# Minibinder variants against a bacterial pyrophosphokinase

The target was 2-amino-4-hydroxy-6-hydroxymethyldihydropteridine pyrophosphokinase, an enzyme of bacterial folate synthesis. Its site combined a helix bearing exposed hydrophobic side chains with a neighbouring strand and loops, and included several acidic residues.

Target sequence: MNTFLIALGSNLGDRKYYIDQAVLAIGDRLGKVTDIAKVLETEPIGAADQSFFNTALLCQTALDPEAALAELLRIEIDLGRVRMERWGNRTIDCDIILWRAKDGSFPPYKSETLTIPHPETCSRDFVLGPAAEIAGDWIHADQELTLRELWRIFLLKTKKSSP

Starting binder, 72 residues: QEVNLADLTPEEFAEAFRAQVFEGAGIPFVGSVSEETMRRFKEAAKKAGLYDSYEARKEFFKLEILNEIARQ

Backbone model:
Amino acid sequence: MNTFLIALGSNLGDRKYYIDQAVLAIGDRLGKVTDIAKVLETEPIGAADQSFFNTALLCQTALDPEAALAELLRIEIDLGRVRMERWGNRTIDCDIILWRAKDGSFPPYKSETLTIPHPETCSRDFVLGPAAEIAGDWIHADQELTLRELWRIFLLKTKKSSP
Amino acid sequence: QEVNLADLTPEEFAEAFRAQVFEGAGIPFVGSVSEETMRRFKEAAKKAGLYDSYEARKEFFKLEILNEIARQ
Repeated sequence: MNTFLIALGSNLGDRKYYIDQAVLAIGDRLGKVTDIAKVLETEPIGAADQSFFNTALLCQTALDPEAALAELLRIEIDLGRVRMERWGNRTIDCDIILWRAKDGSFPPYKSETLTIPHPETCSRDFVLGPAAEIAGDWIHADQELTLRELWRIFLLKTKKSSP
Repeated sequence: QEVNLADLTPEEFAEAFRAQVFEGAGIPFVGSVSEETMRRFKEAAKKAGLYDSYEARKEFFKLEILNEIARQ
């Protein structure tokens, strides 16, 4: 089984509802959800009307990275059928952050549509914090550091307290 | 308000796509187009420099999935 570290975000409508529906859909369409980080409330990006709810989860699945991405995008489509009236707002975003291959390694993956590790992993506290909470020992292939180490570095650079 | 893909030239698509991905327009694309037209849309987005962005590439793939669903 492959294991995917997936980030979730929502800033439109009932944000908890959309997070919860995404978790259920991932469990149904991809595979077993083994861990879920605490939900964070973060500042809006751009001109969005309300704050984001952000979390991360681990999902064990037989899917390869491209198939996992396709299922996640299908979930976004299904949950995003609510018409958006203001720019910057999203019902749900699902992003693959890292993965653990069947052999226990944390390899990179790159195609036209998918980049693992996610390019913004180390630059966004609402991604890196939840990821380090549930997958702190996982290794970022490009940085060759654990997510816990990367989270510590992030906090030192920004002088933020740990979540 | 929805934007029907069939109503767009490749250049109009690129402008609308930029707004969706980078400016948070939030106006969904609807309808469907042929594979050839979708390829022309992709080329227009590449010419506009949008494919340097991972977020844009992901959003275009999502649009391809949506287009295929709508064509069935």

All structures and outcomes here came from computed predictions of the interface, not from measurements. Each variant was made from the current lead, initially the starting binder, and compared with it.

1. With isoleucine in place of both Val21 and Phe61, the binder was predicted to bind far worse. Val21, in helix 1, had no steady target contact, while Phe61, in helix 3, lay against target Leu69, Leu73 and Thr113. Losing the ring from this largely hydrophobic patch was the likelier cause, but the replacements were not separated and the variant could not be placed reliably.

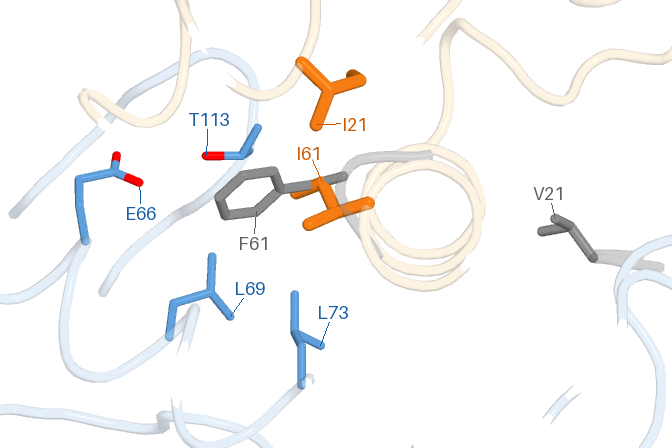
Isoleucine in place of binder Phe61 and Val21, with target Leu69, Leu73 and Thr113; old side chains are gray, new ones orange and target residues blue. Throughout, dashed lines are the polar contacts of just the one model drawn; only those that persist from model to model count as bonds in the text.

2. Isoleucine in place of Lys62 gave a variant predicted to bind worse. This helix 3 lysine had rested on target Leu73 and Ile77 and formed a salt bridge with Glu76. No dependable complex emerged, but isoleucine's inability to pair with the acid may explain the loss.

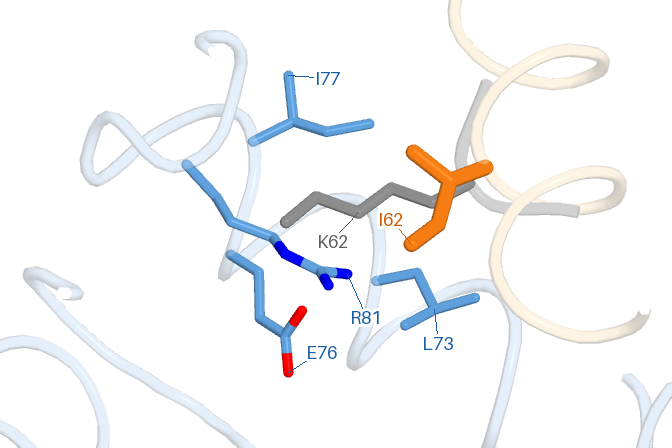
Isoleucine in place of binder Lys62, with target Leu73, Glu76 and Ile77.

3. Methionine in place of Gln1 and alanine in place of Gly24 made predicted binding far worse. Gln1, in strand 1, had no lasting target contact, and Gly24, in a loop, grazed target Arg86, Trp87 and Gly88. The loop may have needed glycine's small size or backbone freedom, although the paired replacements and an uncertain pose left this open.

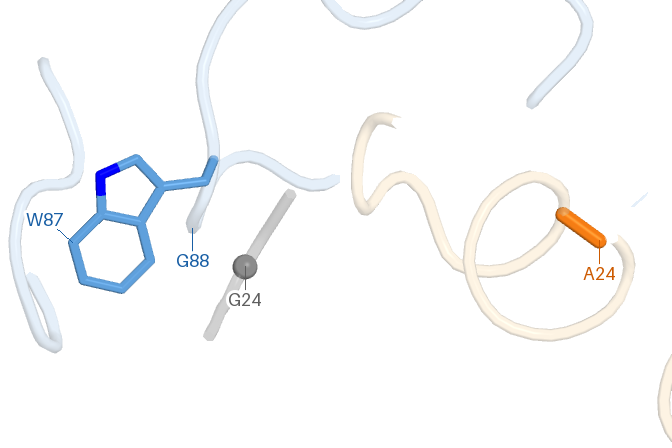
Alanine in place of binder Gly24, laid onto the earlier pose, with target Trp87 and Gly88.

4. A variant with glutamine in place of both Gly24 and Ala25 was predicted to bind far worse. Both loop residues had lightly touched target Arg86 and Trp87. Long polar side chains may have crowded this approach, though there was no trustworthy complex to show it.

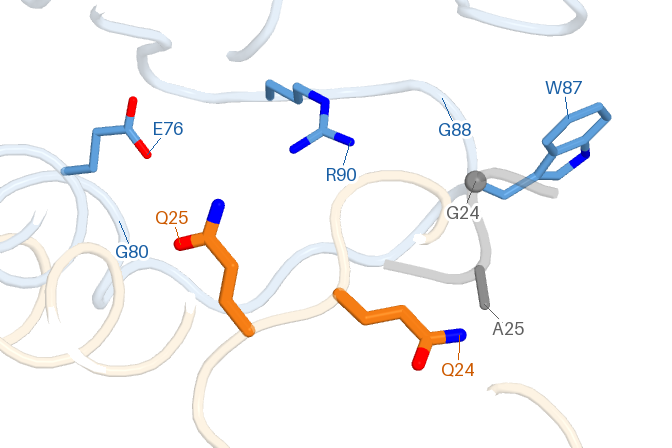
Glutamine in place of binder Gly24 and Ala25, laid onto the earlier pose, with target Trp87, Gly88 and Arg90.

5. With tryptophan in place of Ala25 and phenylalanine in place of Lys58, predicted binding was far worse. Lys58, in helix 3, had leaned on target Leu73, paired with Glu76 and Asp95, and hydrogen-bonded to the Cys94 backbone. Phenylalanine could supply none of those polar contacts, and tryptophan added bulk to the binder's loop. Either could have contributed, and the pose was unresolved.

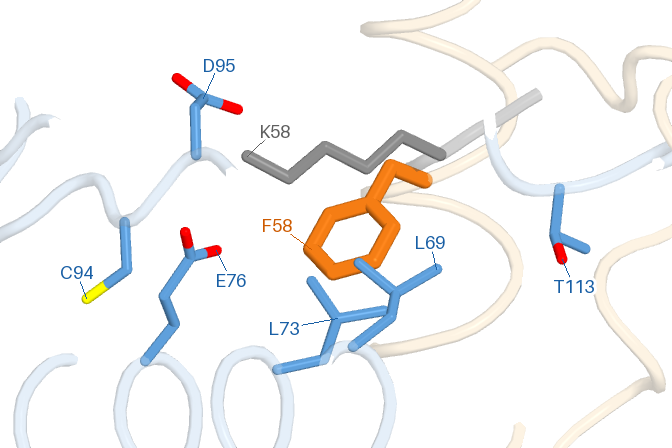
Phenylalanine in place of binder Lys58, laid onto the earlier pose, with target Glu76, Cys94 and Asp95.

6. Asparagine in place of Val21 and proline in place of Gly26 produced a variant predicted to bind better, which became the current lead. Asn21 brushed target Trp87, and Pro26 settled against Trp87 and Gly88, where glycine had only skimmed Trp87. Binder Arg57 stopped packing against target Glu112. Proline may have stiffened the loop and offered the tryptophan a nonpolar surface, but neither replacement was tested alone.

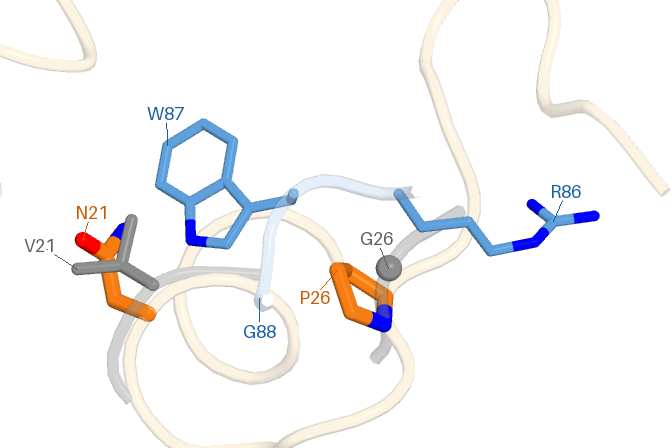
Proline in place of binder Gly26 and asparagine in place of Val21, with the old binder laid onto the new pose and target Arg86, Trp87 and Gly88.

7. Tyrosine in place of Gln20 and leucine in place of Phe61 left predicted binding about the same, and neither was kept. Position 20, in helix 1, still lay against target Trp87. Leu61 held target Leu69, Leu73 and Thr113 but lost Ala70, while binder Arg57 regained its packing on target Glu112. Leucine seemed an adequate fit, unless the tyrosine masked a loss.

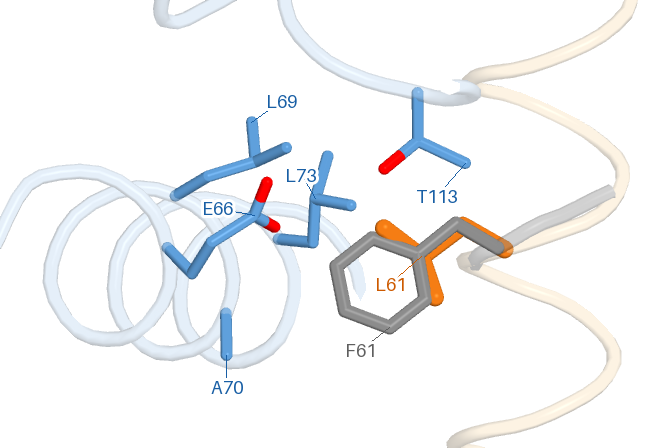
Leucine in place of binder Phe61, with target Leu69, Ala70, Leu73 and Thr113.

8. With phenylalanine in place of Lys58 as its only replacement, the binder was predicted to bind far worse. The lysine had contacted target Leu73 and formed a salt bridge with Asp95, whereas the variant found no convincing pose. A bulky, uncharged ring probably suited these acidic surroundings poorly.

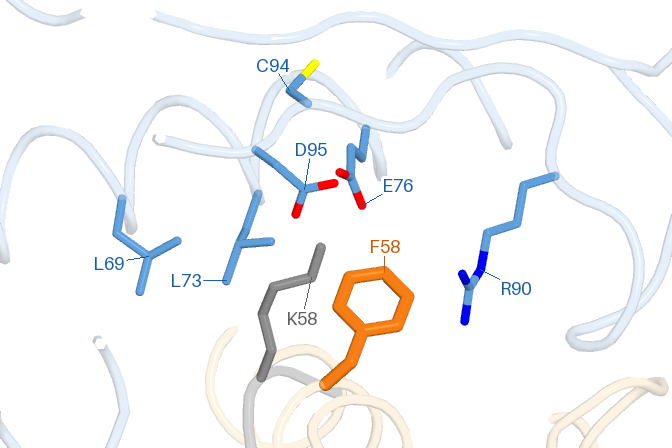
Phenylalanine in place of binder Lys58, laid onto the earlier pose, with target Leu73, Glu76 and Asp95.

9. Tyrosine in place of Phe41 made no appreciable difference to predicted binding and was not retained. Neither residue at this helix 2 position engaged the target steadily. Binder Pro26 lost its packing on target Trp87, and binder Lys46 its salt bridge to target Glu112, without evident cost.

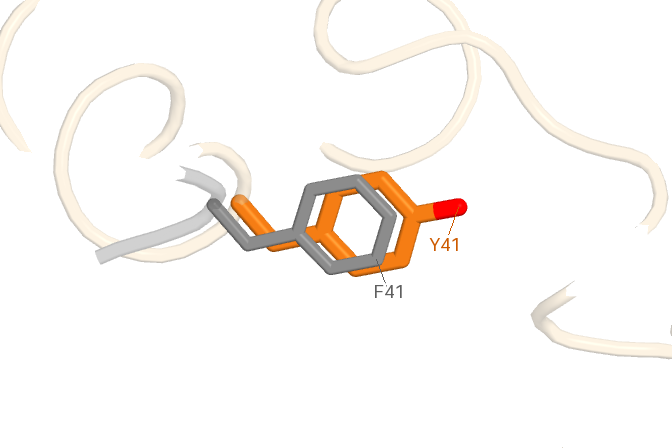
Tyrosine in place of binder Phe41, with no target residue near enough to draw.

10. Phenylalanine in place of Tyr54 yielded a variant predicted to bind far worse. Tyr54, in helix 3, had nestled against target loop residues Leu114, Thr115, His118 and Pro119. Only a hydroxyl was removed, suggesting a polar role for it, but the current lead showed no such hydrogen bond and the variant's placement was unreliable.

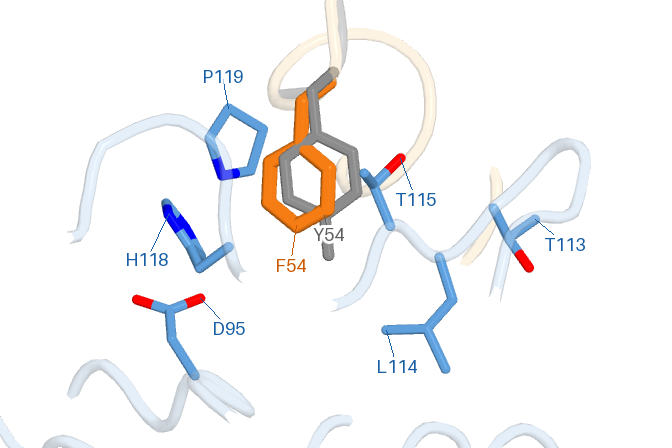
Phenylalanine in place of binder Tyr54, with target Leu114, Thr115, His118 and Pro119.

11. With alanine in place of Leu66, the binder was predicted to bind better and became the current lead. Packing between this helix 3 position and target Ile77 dwindled to a light touch, while binder Arg57 again lay against target Glu112. The contacts did not clearly explain the gain; alanine may have favored the helix or let it sit more comfortably.

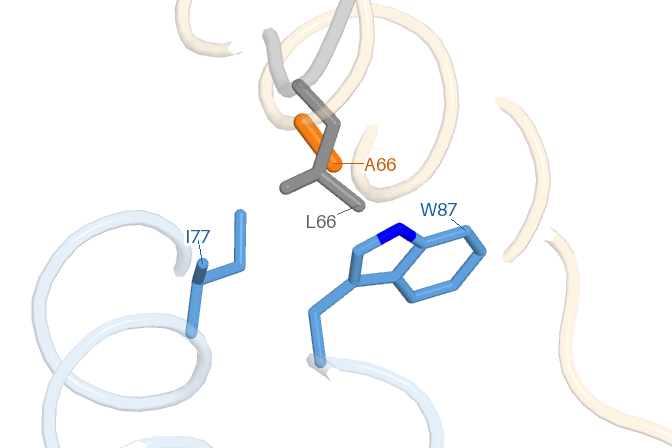
Alanine in place of binder Leu66, with target Ile77 and Trp87.

12. Glutamine in place of Lys58 and isoleucine in place of Glu59 made predicted binding worse. These helix 3 positions lost their salt bridges to target Asp95 and Arg90, respectively. Gln58 instead hydrogen-bonded to the target backbone at Thr113, as binder Tyr54 did at Thr115, while Ile59 made no steady contact. The new bonds apparently did not make up for the lost charge pairs and lysine packing.

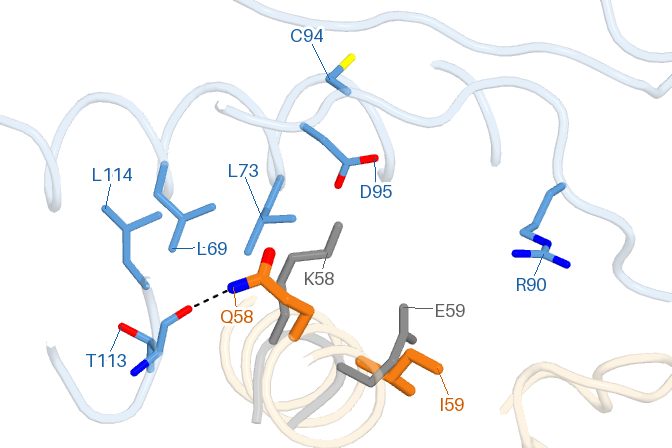
Glutamine in place of binder Lys58 and isoleucine in place of Glu59, with target Arg90, Asp95 and Thr113.

13. A variant with histidine in place of Glu55 and valine in place of Phe61 was predicted to bind worse. His55, in helix 3, removed a like-charge approach to target Asp95 and grazed Arg90, but Val61 no longer reached target Leu69 or Ala70. Binder Lys42 and Tyr51 also lost polar bonds to target Glu112. Underfilling the hydrophobic patch may have outweighed any relief of repulsion.

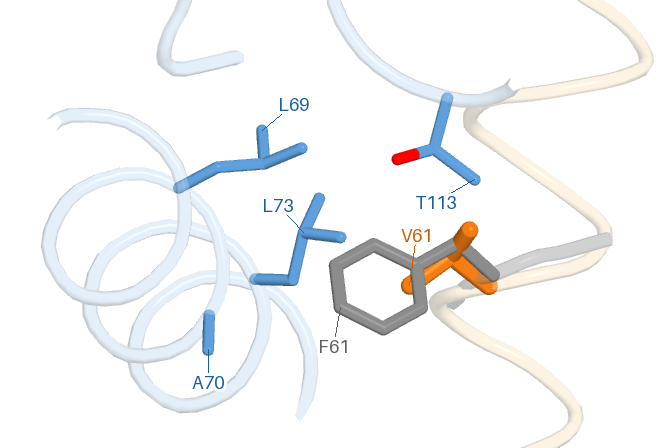
Valine in place of binder Phe61, with target Leu69, Ala70, Leu73 and Thr113.

14. With threonine in place of Pro28 and tyrosine in place of Phe41, the binder was predicted to bind better, and both were carried forward. Thr28, in strand 2, gained a faint contact with target Asn89, while Tyr41 still had no steady one. Tyr41 alone had been neutral in an earlier background, which pointed to threonine or the combination, though so light a contact explained little.

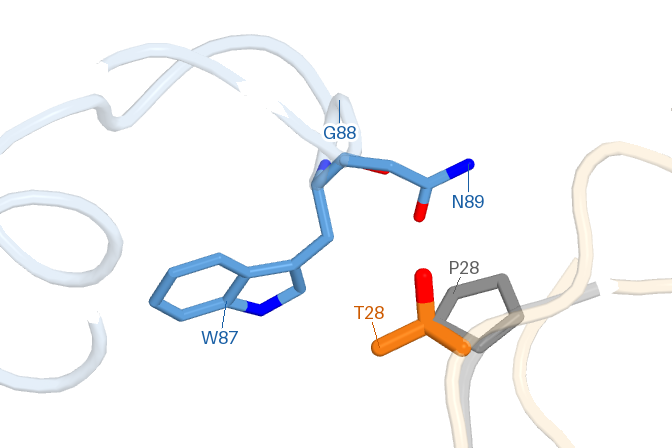
Threonine in place of binder Pro28, with target Trp87, Gly88 and Asn89.

15. Leucine in place of Tyr54 led to far worse predicted binding. It kept target Leu114 and Pro119 and gained Thr113, but lost Thr115 and His118. The salt bridges from binder Lys42 and Lys46 to target Glu112 also disappeared, suggesting that tyrosine helped seat the binder along this whole loop.

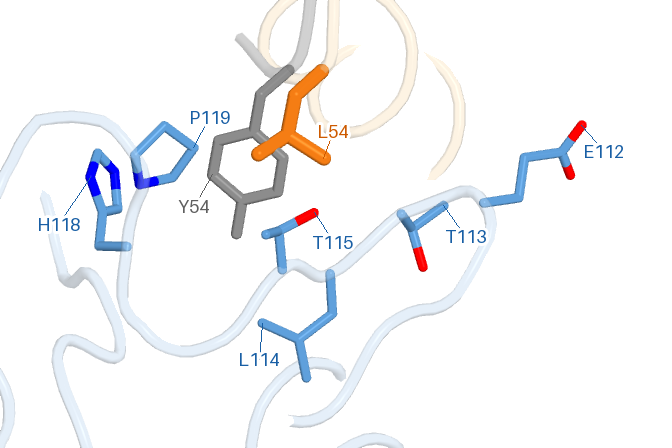
Leucine in place of binder Tyr54, with target Leu114, Thr115, His118 and Pro119.

16. Valine in place of Tyr51 gave a variant predicted to bind worse. This loop tyrosine had rested against target Glu112, which valine was probably too short to reach. A new salt bridge from binder Glu55 to target Arg124 apparently did not compensate.

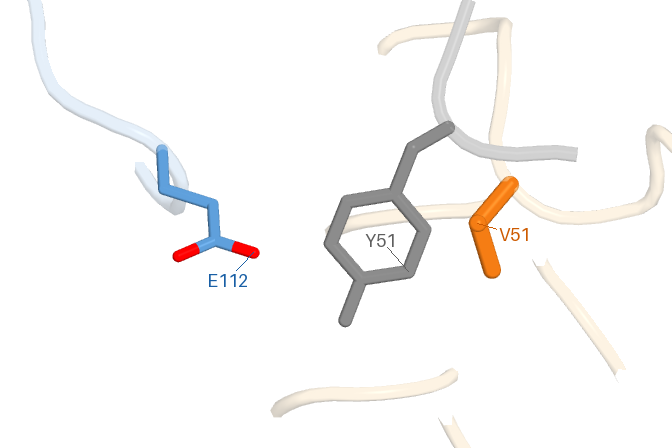
Valine in place of binder Tyr51, with target Glu112.

17. With threonine in place of Lys42 and phenylalanine in place of Tyr54, the binder was predicted to bind far worse. The variant lacked both a helix 2 charge that had paired with target Glu112 and the tyrosine hydroxyl, and its pose was uncertain. Phe54 alone had been very damaging in variant 10, so threonine's share could not be judged.

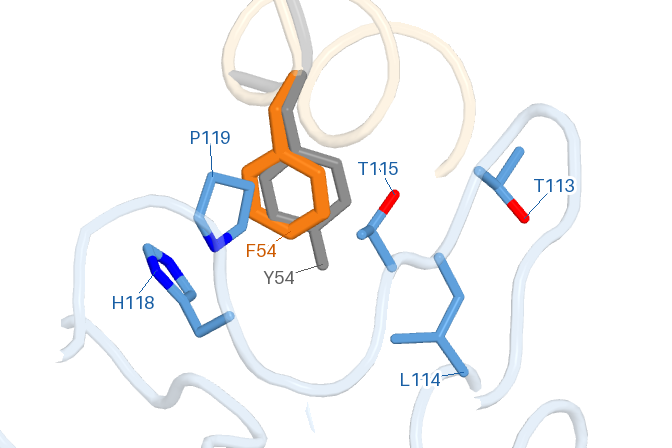
Phenylalanine in place of binder Tyr54, with target Thr113, Leu114, Thr115, His118 and Pro119.

The best design overall was variant 14, which carried Asn21, Pro26, Thr28, Tyr41 and Ala66. It was predicted to bind far better than the starting binder, with a confidently modelled interface.

Final sequence: QEVNLADLTPEEFAEAFRAQNFEGAPITFVGSVSEETMRRYKEAAKKAGLYDSYEARKEFFKLEIANEIARQ

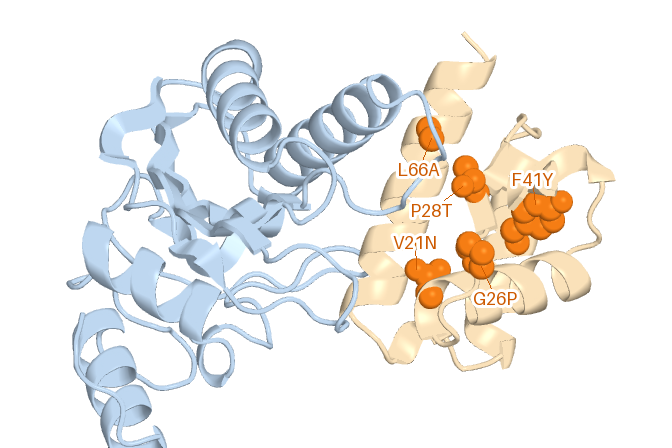
The whole final complex, with the target pale blue, the binder pale orange and side chains that differ from the start as orange spheres.

The predictions favored an interface carried by binder helix 3. Position 54 called for tyrosine against the target's Leu114 to Pro119 loop, and position 61 for a large hydrophobic residue, phenylalanine or perhaps leucine, over target Leu69 and Leu73. Binder Ile65 and Ile69 extended that packing but were never varied. Lysines at 58 and 62 combined nonpolar contact with salt bridges to target Asp95 and Glu76, while binder Tyr51, Lys42 and Lys46 surrounded target Glu112.

At the edges, the predictions preferred alanine to leucine at binder position 66, and favored Asn21 with Pro26 near target Trp87, as well as Thr28 with Tyr41. They disfavored phenylalanine or leucine at 54, phenylalanine at 58, isoleucine at 62 and valine at 51. On the weaker evidence of paired replacements, they also argued against β-branched residues at 61, removing the charges at 58 and 59, and enlarging Gly24 or Ala25.